# Tuning a nanobody against ribosomal protein bS6

The target is small ribosomal subunit protein bS6 from an unclassified Candidatus Omnitrophota bacterium.

Target sequence: MKKYEGLFIFPPEITGESHKDPAAEIVKWIEKFQGKVIQKTDLGKKKLGHMIRKYKDGRTFVFEFEMDPSRAQDFRKELELQENLLRYMVSIPAKKPALPPLPVTPSVTSKA

Starting nanobody, numbered sequentially along the chain: DVQLVESGGGLVNPGGSLRLSCAASGRTSSIKISGWFRQAPGKEREFVVAINIDGNTRDAVSLEGRFTISRDNAKNTVYLQINSLRPEDTAVYYCASLSYNLRFVFRFAEVYDYWGQGTLVTVSS

Structure prediction before any mutation:
């Protein structure tokens, strides 16, 4: 089990009577791959740096979770299949550093 | 609420240096991460550098260490030192603040709560 930090962006709230909770979806996806949610943060609607599938804004969530690295690749592949997910970015697990903060090594998948 | 005001932009020669300032006011105790972004004409806003409350910094690797962030807690001000300026550094520079202590995703503009209006840096050719 390693710690991960993920950024997940959904379409802005779709007007209608019944909406799936994006945070609950992310929890289900993490748990499907035997992950454990440590913390979730709903950042609300944020402006995107560029338009993704006609959207200029997105419902933005940050999750801290644990997952076996052997499952994390399959988790990322599953995220790539999610049509309601505009964008995601999941960190690569840190090596044990002599000093705290991690080098920049982003993993990014764009579906726009 | 947090208000951020950048200053220090202007016209500089290639190879020169410039220091930008970002003064914070309002609920400044809520700030956990301060960051600098930039946006060149016709380009997306890109991450430059950030500093957290512990003083740890991370910069964009593509910028080759030419950008250094520092903070003066007494003045609630964050600085961006830009060295060895190149024409491609011409952009509007924005400071931003974030109320969550994040380890990785602070590199993405979408997580930031408050933004300044920006200050223009022009590097002549």
């Amino acid at each position: 089990m390693k710690k991960y930090e993920g950024l997940f962006i959904f379409p802005p709230e779709i007007t209608g009577e019944s909406h799936k909770d994006p945070a609950a979806e992310i929890v289900k996806w993490i748990e499907k791959f035997q992950g454990k949610v440590i913390q979730k943060t709903d950042l609300g609607k944020k402006k995107l740096g560029h338009m993704i599938r006609k959207y200029k804004d997105g419902r933005t969530f940050v999750f801290e979770f644990e997952m076996d690295p052997s499952r994390a690749q399959d988790f990322r592949k599953e995220l790539e299949l999610q049509e309601n997910l505009l964008r995601y970015m999941v960190s690569i697990p840190a090596k044990k550093p002599a000093l705290p903060p991690l080098p920049v090594t982003p993993s990014v998948t764009s579906k726009a | 609420d947090v208000q951020l005001v950048e200053s220090g932009g202007g016209l500089v020669n290639p190879g020169g240096s410039l220091r930008l300032s970002c003064a914070a006011s309002g609920r400044t105790s809520s700030i956990k991460i301060s960051g600098w972004f930039r946006q060149a004409p016709g380009k997306e806003r890109e991450f430059v550098v950030a500093i957290n409350i512990d003083g740890n910094t991370r910069d964009a690797v593509s910028l080759e260490g030419r950008f250094t962030i520092s903070r003066d807690n007494a003045k609630n001000t964050v600085y961006l030192q830009i060295n060895s300026l190149r024409p491609e550094d011409t952009a509007v520079y924005y400071c931003a603040s974030l109320s969550y202590n994040l380890r990785f995703v602070f590199r993405f503009a979408e997580v930031y709560d408050y933004w300044g209006q920006g200050t223009l840096v022009t590097v002549s050719s």

All structures and binding effects here are computed predictions, not measurements.

## 1. Val105Asp

Val105Asp is predicted to destabilize the complex severely relative to the starting nanobody, our baseline. The binder's Val105, in the CDR3 loop, makes a backbone hydrogen bond to target Glu5 and rests against target Glu5, Leu7 and Val62. With aspartate, no reliable binding geometry emerges. A likely reason is that it puts a negative charge beside both a glutamate and a greasy patch.

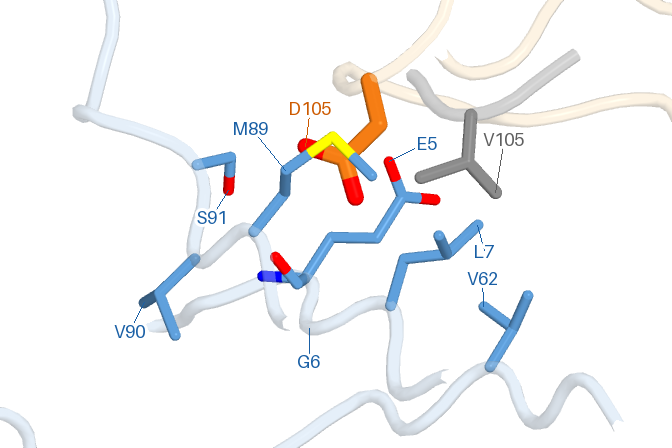
Val105Asp near target Glu5, Leu7 and Val62, with the old side chain in gray, the new one in orange and target residues in blue. The close-ups each come from a single predicted structure, whose polar contacts are dashed; the text counts only contacts that most of the models share.

## 2. Glu110Ser + Val111Ile

Glu110Ser + Val111Ile gives a large predicted loss. In the baseline, binder Glu110 lies against target Ile9 and Leu48 and forms a salt bridge with target Arg87, while binder Val111 contacts target Leu7 and Leu43. The variant has no dependable placement on the target. Serine gives up reach and charge, and isoleucine adds bulk, but their effects can't be separated.

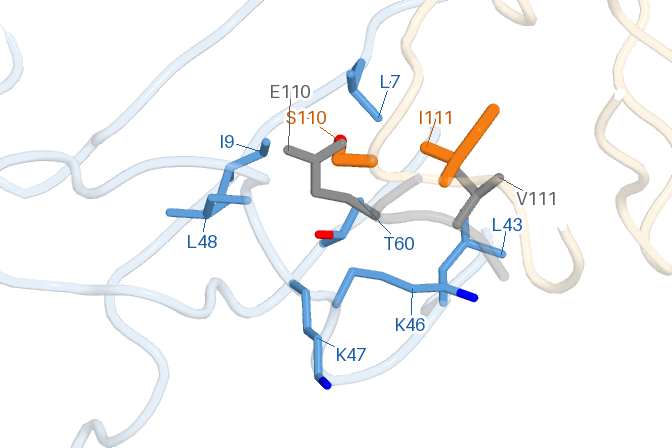
Glu110Ser + Val111Ile among target Leu7, Ile9, Leu43 and Leu48.

## 3. Tyr112Glu

With Tyr112Glu, predicted affinity decreases sharply. Binder Tyr112 hydrogen bonds through its backbone to target Lys46. Glutamate could in principle keep that bond and attract the lysine, yet the model finds no convincing complex. The contacts don't explain this, though the ring may help hold CDR3 in shape.

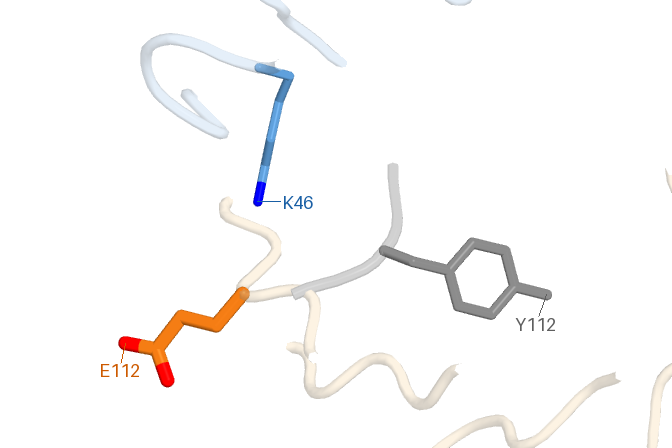
Tyr112Glu beside target Lys46, with the variant laid onto the earlier design's pose.

## 4. Arg103Lys + Phe104Trp

Arg103Lys + Phe104Trp is predicted to strengthen binding. The pose shifts, but both binder positions keep their backbone hydrogen bonds to target Glu5, and the new lysine adds a salt bridge to target Glu64. Where phenylalanine touched target Glu5 and Ser91, tryptophan also covers target Met89 and Val90.

The larger ring plausibly buries more of that strand, although either change could be responsible. Both carry forward into the new baseline.

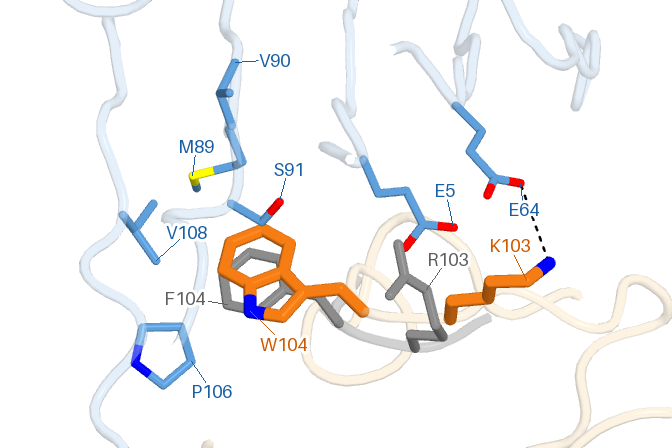
Arg103Lys + Phe104Trp with target Glu5, Glu64, Met89, Val90 and Ser91.

## 5. Ser99Arg + Glu110Val

Ser99Arg + Glu110Val is expected to help. Binder position 99 has no lasting target contact as either serine or arginine. At binder position 110, valine gives up the glutamate's contacts with target Ile9, Leu48 and Arg87 and settles against target Leu7 and Lys46. The backbone bond from binder Tyr112 to target Lys46, absent in the baseline, returns.

Nonpolar contact may be worth more here than the salt bridge, but an indirect effect of the arginine is also possible. This variant becomes the baseline.

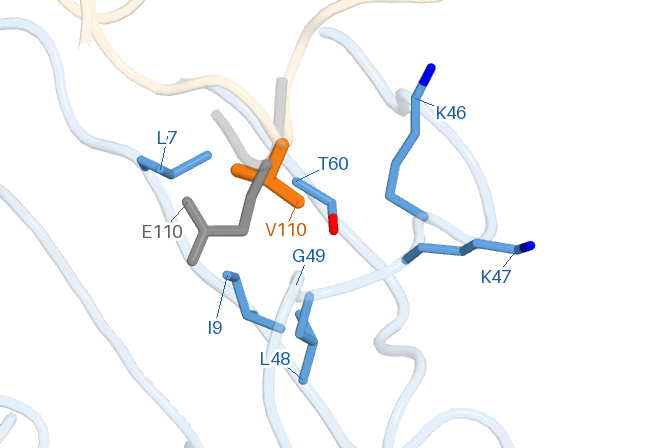
Glu110Val with target Leu7, Ile9, Lys46 and Leu48.

## 6. Leu102Arg + Val105Lys

Leu102Arg + Val105Lys is predicted to weaken binding drastically. Binder Leu102 and Val105 both lean on target Val62, and Val105 also reaches target Leu7 and Glu5. The variant cannot be placed with confidence. Although the nearby glutamate might seem to invite positive charge, long charged side chains are probably a poor cover for this hydrophobic surface.

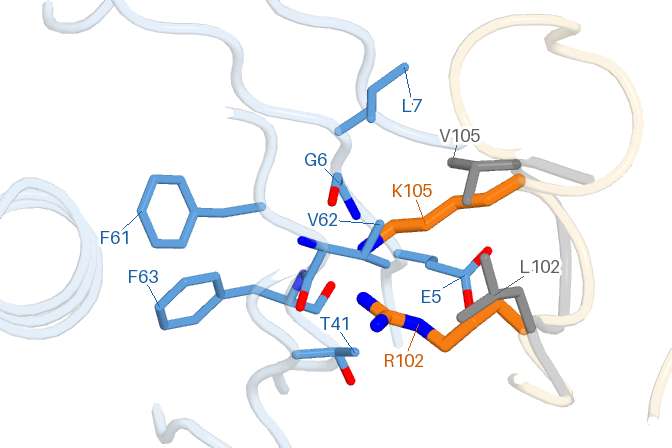
Leu102Arg + Val105Lys near target Glu5, Leu7 and Val62, with the variant laid onto the earlier design's pose.

## 7. Val105His

Val105His is expected to hurt badly. Histidine keeps the backbone bond to target Glu5, adds hydrogen bonds to that residue and to the backbone of target Met89, and touches target Gly6 and Leu7. However, it leaves target Val62, and the pose moves.

Binder Val110 picks up target Leu48, but binder Trp104 comes off target Met89 and Val90, and binder Tyr112 loses its bond to target Lys46. The ring seems to win local contacts at the expense of the loop's overall fit.

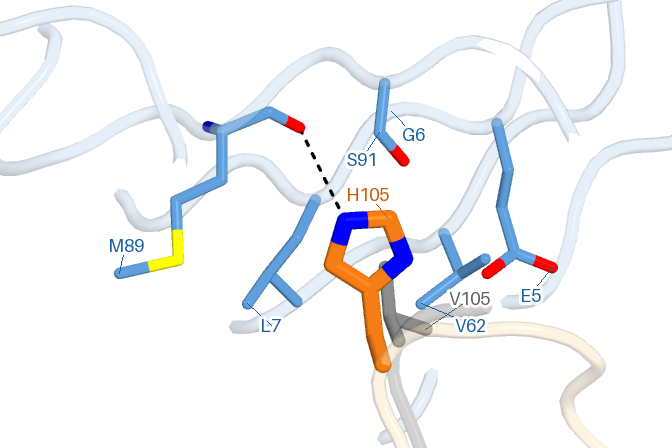
Val105His with target Glu5, Gly6, Leu7, Val62 and Met89.

## 8. Tyr100His + Val110Glu

A large predicted loss follows Tyr100His + Val110Glu. Histidine keeps the tyrosine's contacts with target Thr41 and Leu43. The restored glutamate regains target Ile9 and the salt bridge to target Arg87, but lacks the valine's contacts with target Leu7 and Lys46.

In the shifted pose, binder Tyr112 no longer bonds to target Lys46, and binder Arg99 comes close to that lysine, where the like charges should repel. This fits a preference for a nonpolar residue at 110, though the histidine may share the blame.

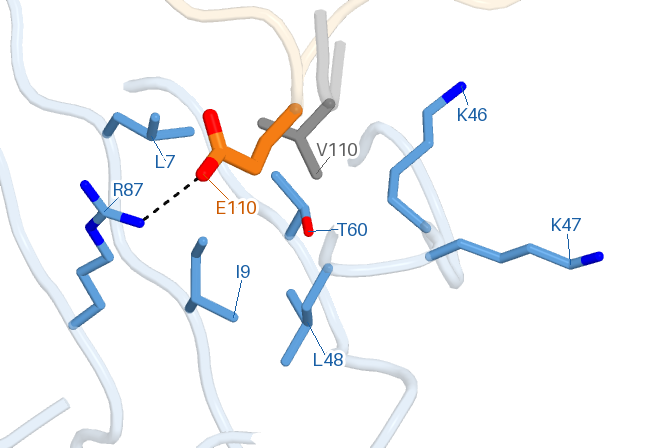
Val110Glu with target Leu7, Ile9, Lys46 and Arg87.

## 9. Leu102Glu + Trp104Tyr

Predicted affinity decreases steeply with Leu102Glu + Trp104Tyr. The new glutamate trades the leucine's contact with target Val62 for a position near the like charge of target Glu5. Tyrosine keeps the backbone bond to Glu5 and still touches target Ser91, but misses target Met89, Val90 and Val104, which tryptophan reached. The pose shifts, and binder Val105 slips off target Leu7. Repulsion and reduced burial could both contribute.

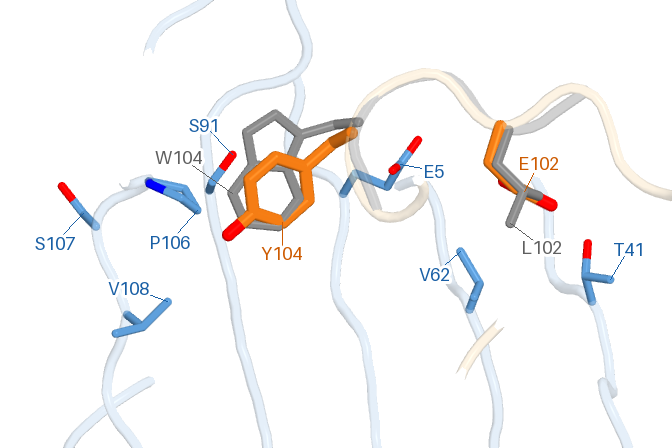
Leu102Glu + Trp104Tyr near target Glu5, Thr41, Val62 and Ser91, with the old binder laid onto the new pose.

## 10. Leu102Phe

Leu102Phe is predicted to stabilize the complex. Leucine reached only target Val62, whereas phenylalanine spans target Thr41, Leu43 and Val62, bridging neighboring strands. Binder Val105 loses its contact with target Leu7, but the broader nonpolar coverage apparently outweighs that. As the only change, the phenylalanine gets the credit, and it joins the baseline.

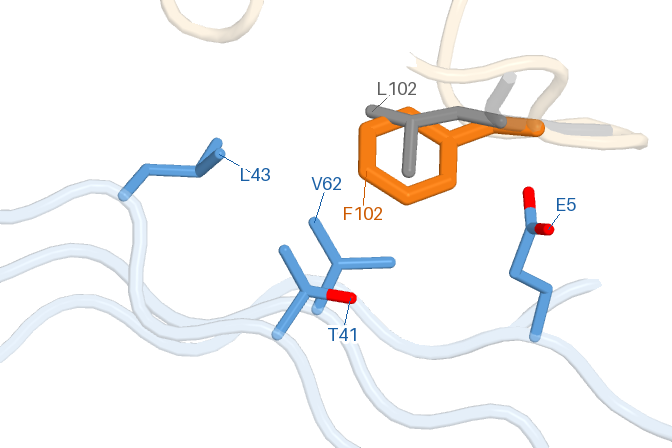
Leu102Phe with target Thr41, Leu43 and Val62.

## 11. Val110Ile

Val110Ile leaves predicted affinity essentially unchanged. Isoleucine keeps the valine's contacts with target Leu7 and Lys46 and extends to target Ile9. The site seems to have room for an extra carbon without rewarding it, so the baseline keeps valine.

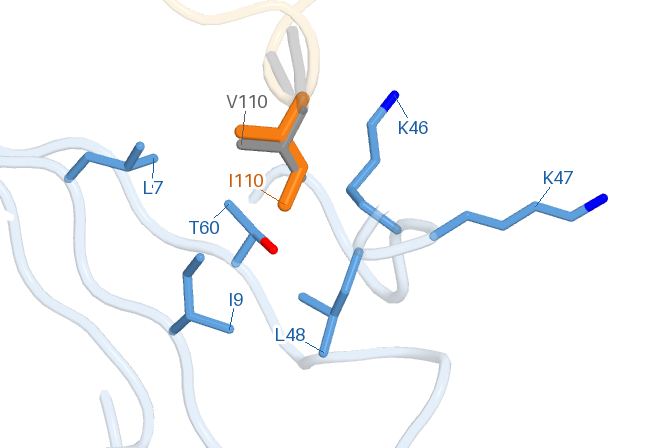
Val110Ile with target Leu7, Ile9 and Lys46.

## 12. Val105Trp + Asp113Gly

Val105Trp + Asp113Gly is predicted to destabilize the complex greatly. Binder position 113 only grazes target Lys46 with either residue. Tryptophan spreads beyond the valine's partners, target Glu5 and Val62, onto target Gly6, Leu7 and Met89, and hydrogen bonds to Glu5.

Yet the pose shifts, the backbone bonds from binder positions 103 through 105 to target Glu5 all disappear, and binder Trp104 leaves target Val90. The bulky ring probably pries the loop away from the strand, though added flexibility from glycine may matter too.

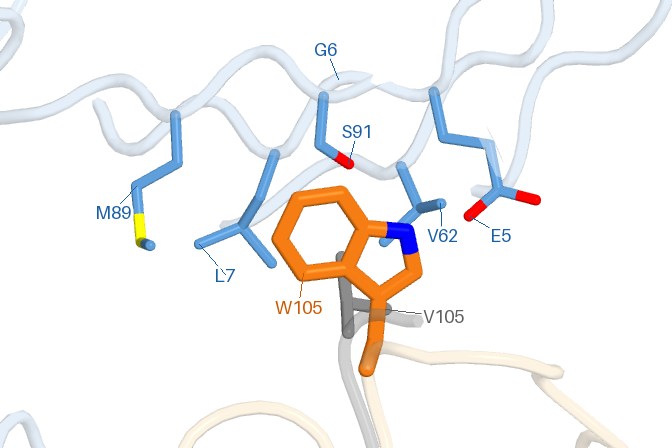
Val105Trp with target Glu5, Gly6, Leu7, Val62 and Met89.

## 13. Phe102Val + Val111Met

Phe102Val + Val111Met is expected to hurt a great deal. Valine at 102 gives up target Thr41, Leu43 and Val62 and merely brushes target Glu5. Methionine at 111 keeps target Leu43 and adds target Leu7 and Val62, but the pose moves and binder Tyr112 loses its bond to target Lys46. Losing the ring is a plausible cause, and the methionine may either partly compensate or crowd the loop.

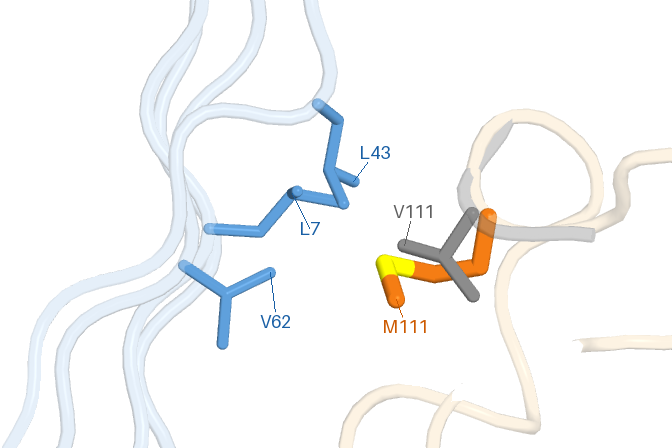
Val111Met with target Leu7, Leu43 and Val62.

## 14. Lys103Asn

Lys103Asn is predicted to make little difference. In this baseline, binder Lys103 no longer shows its salt bridge to target Glu64 and contributes only a backbone bond to target Glu5, which asparagine preserves. That suggests the main chain matters more here than the charge. Lysine stays.

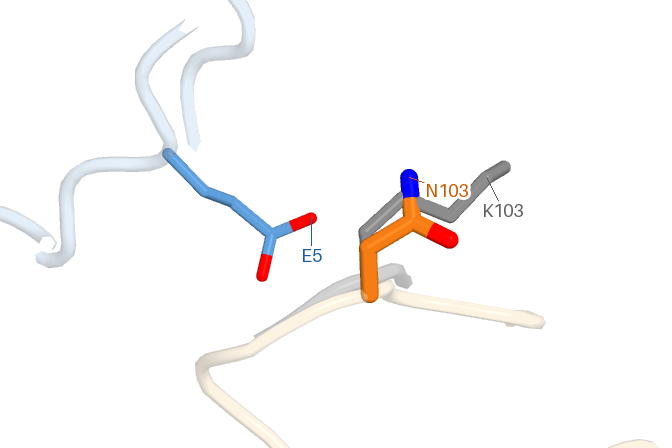
Lys103Asn beside target Glu5.

## 15. Phe102Lys + Val111Met

For Phe102Lys + Val111Met, the result is a large predicted loss. The baseline has binder Phe102 across target Thr41, Leu43 and Val62, with binder Val111 also on Leu43. The variant yields no trustworthy arrangement. Lysine likely suits this nonpolar patch poorly, but methionine is again present, so neither change is isolated.

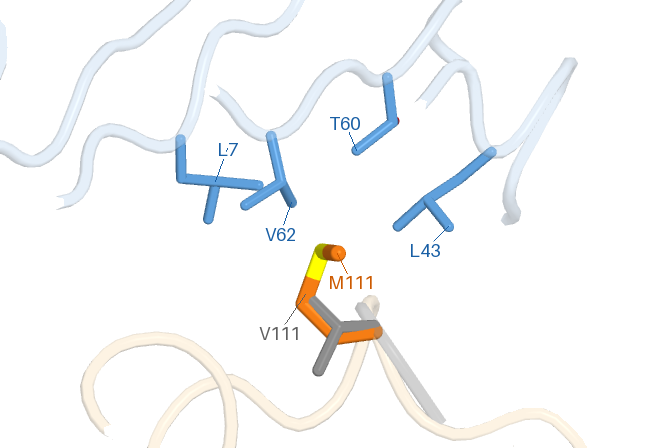
Val111Met near target Leu7, Leu43 and Val62, with the variant laid onto the earlier design's pose.

## 16. Phe102Ala

Phe102Ala is predicted to weaken binding substantially. Alanine holds no steady target contact in place of the ring's contacts with target Thr41, Leu43 and Val62, and the nanobody adopts a different pose. This single change supports the idea that a large hydrophobic side chain at 102 anchors the loop.

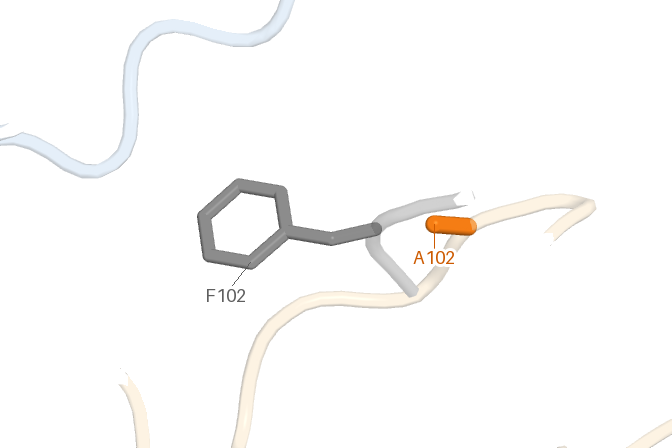
Phe102Ala with the old binder laid onto the new pose and no target residue close enough to be drawn.

## What the predictions favor

The best design is variant 10, carrying Ser99Arg + Leu102Phe + Arg103Lys + Phe104Trp + Glu110Val. It shows a large predicted gain over the start, and its interface is modelled with confidence.

Final sequence: DVQLVESGGGLVNPGGSLRLSCAASGRTSSIKISGWFRQAPGKEREFVVAINIDGNTRDAVSLEGRFTISRDNAKNTVYLQINSLRPEDTAVYYCASLRYNFKWVFRFAVVYDYWGQGTLVTVSS

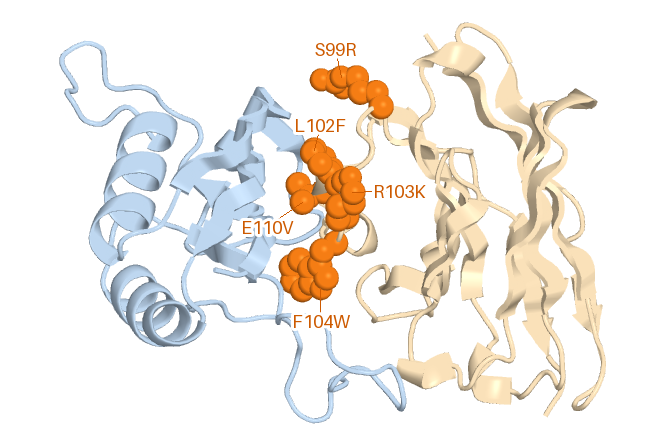
The final complex, with the target in pale blue, the binder in pale orange and side chains that differ from the start as orange spheres.

CDR3 carries nearly the whole interface, apart from framework Glu44 against target His50. The predictions favor backbone hydrogen bonds from binder positions 103 through 105 to target Glu5 and from binder Tyr112 to target Lys46, with nonpolar side chains covering the strands between.

The clearest preferences are phenylalanine at binder position 102, over target Thr41, Leu43 and Val62, and compact valine at 105. Tryptophan at 104 appears to suit target Met89 through Ser91, though it was never tested alone. Valine or isoleucine serves at 110, and lysine or asparagine at 103. Binder Tyr100 and Val111 on target Leu43, and binder Phe108 on target Leu7 and Met89, complete the cover, but their individual importance is unresolved.

The predictions argue against small or charged residues at 102, charged or bulky ones at 105, and glutamate in place of Tyr112. They also argue against adding local contacts that displace the loop and break its backbone bonds to the target.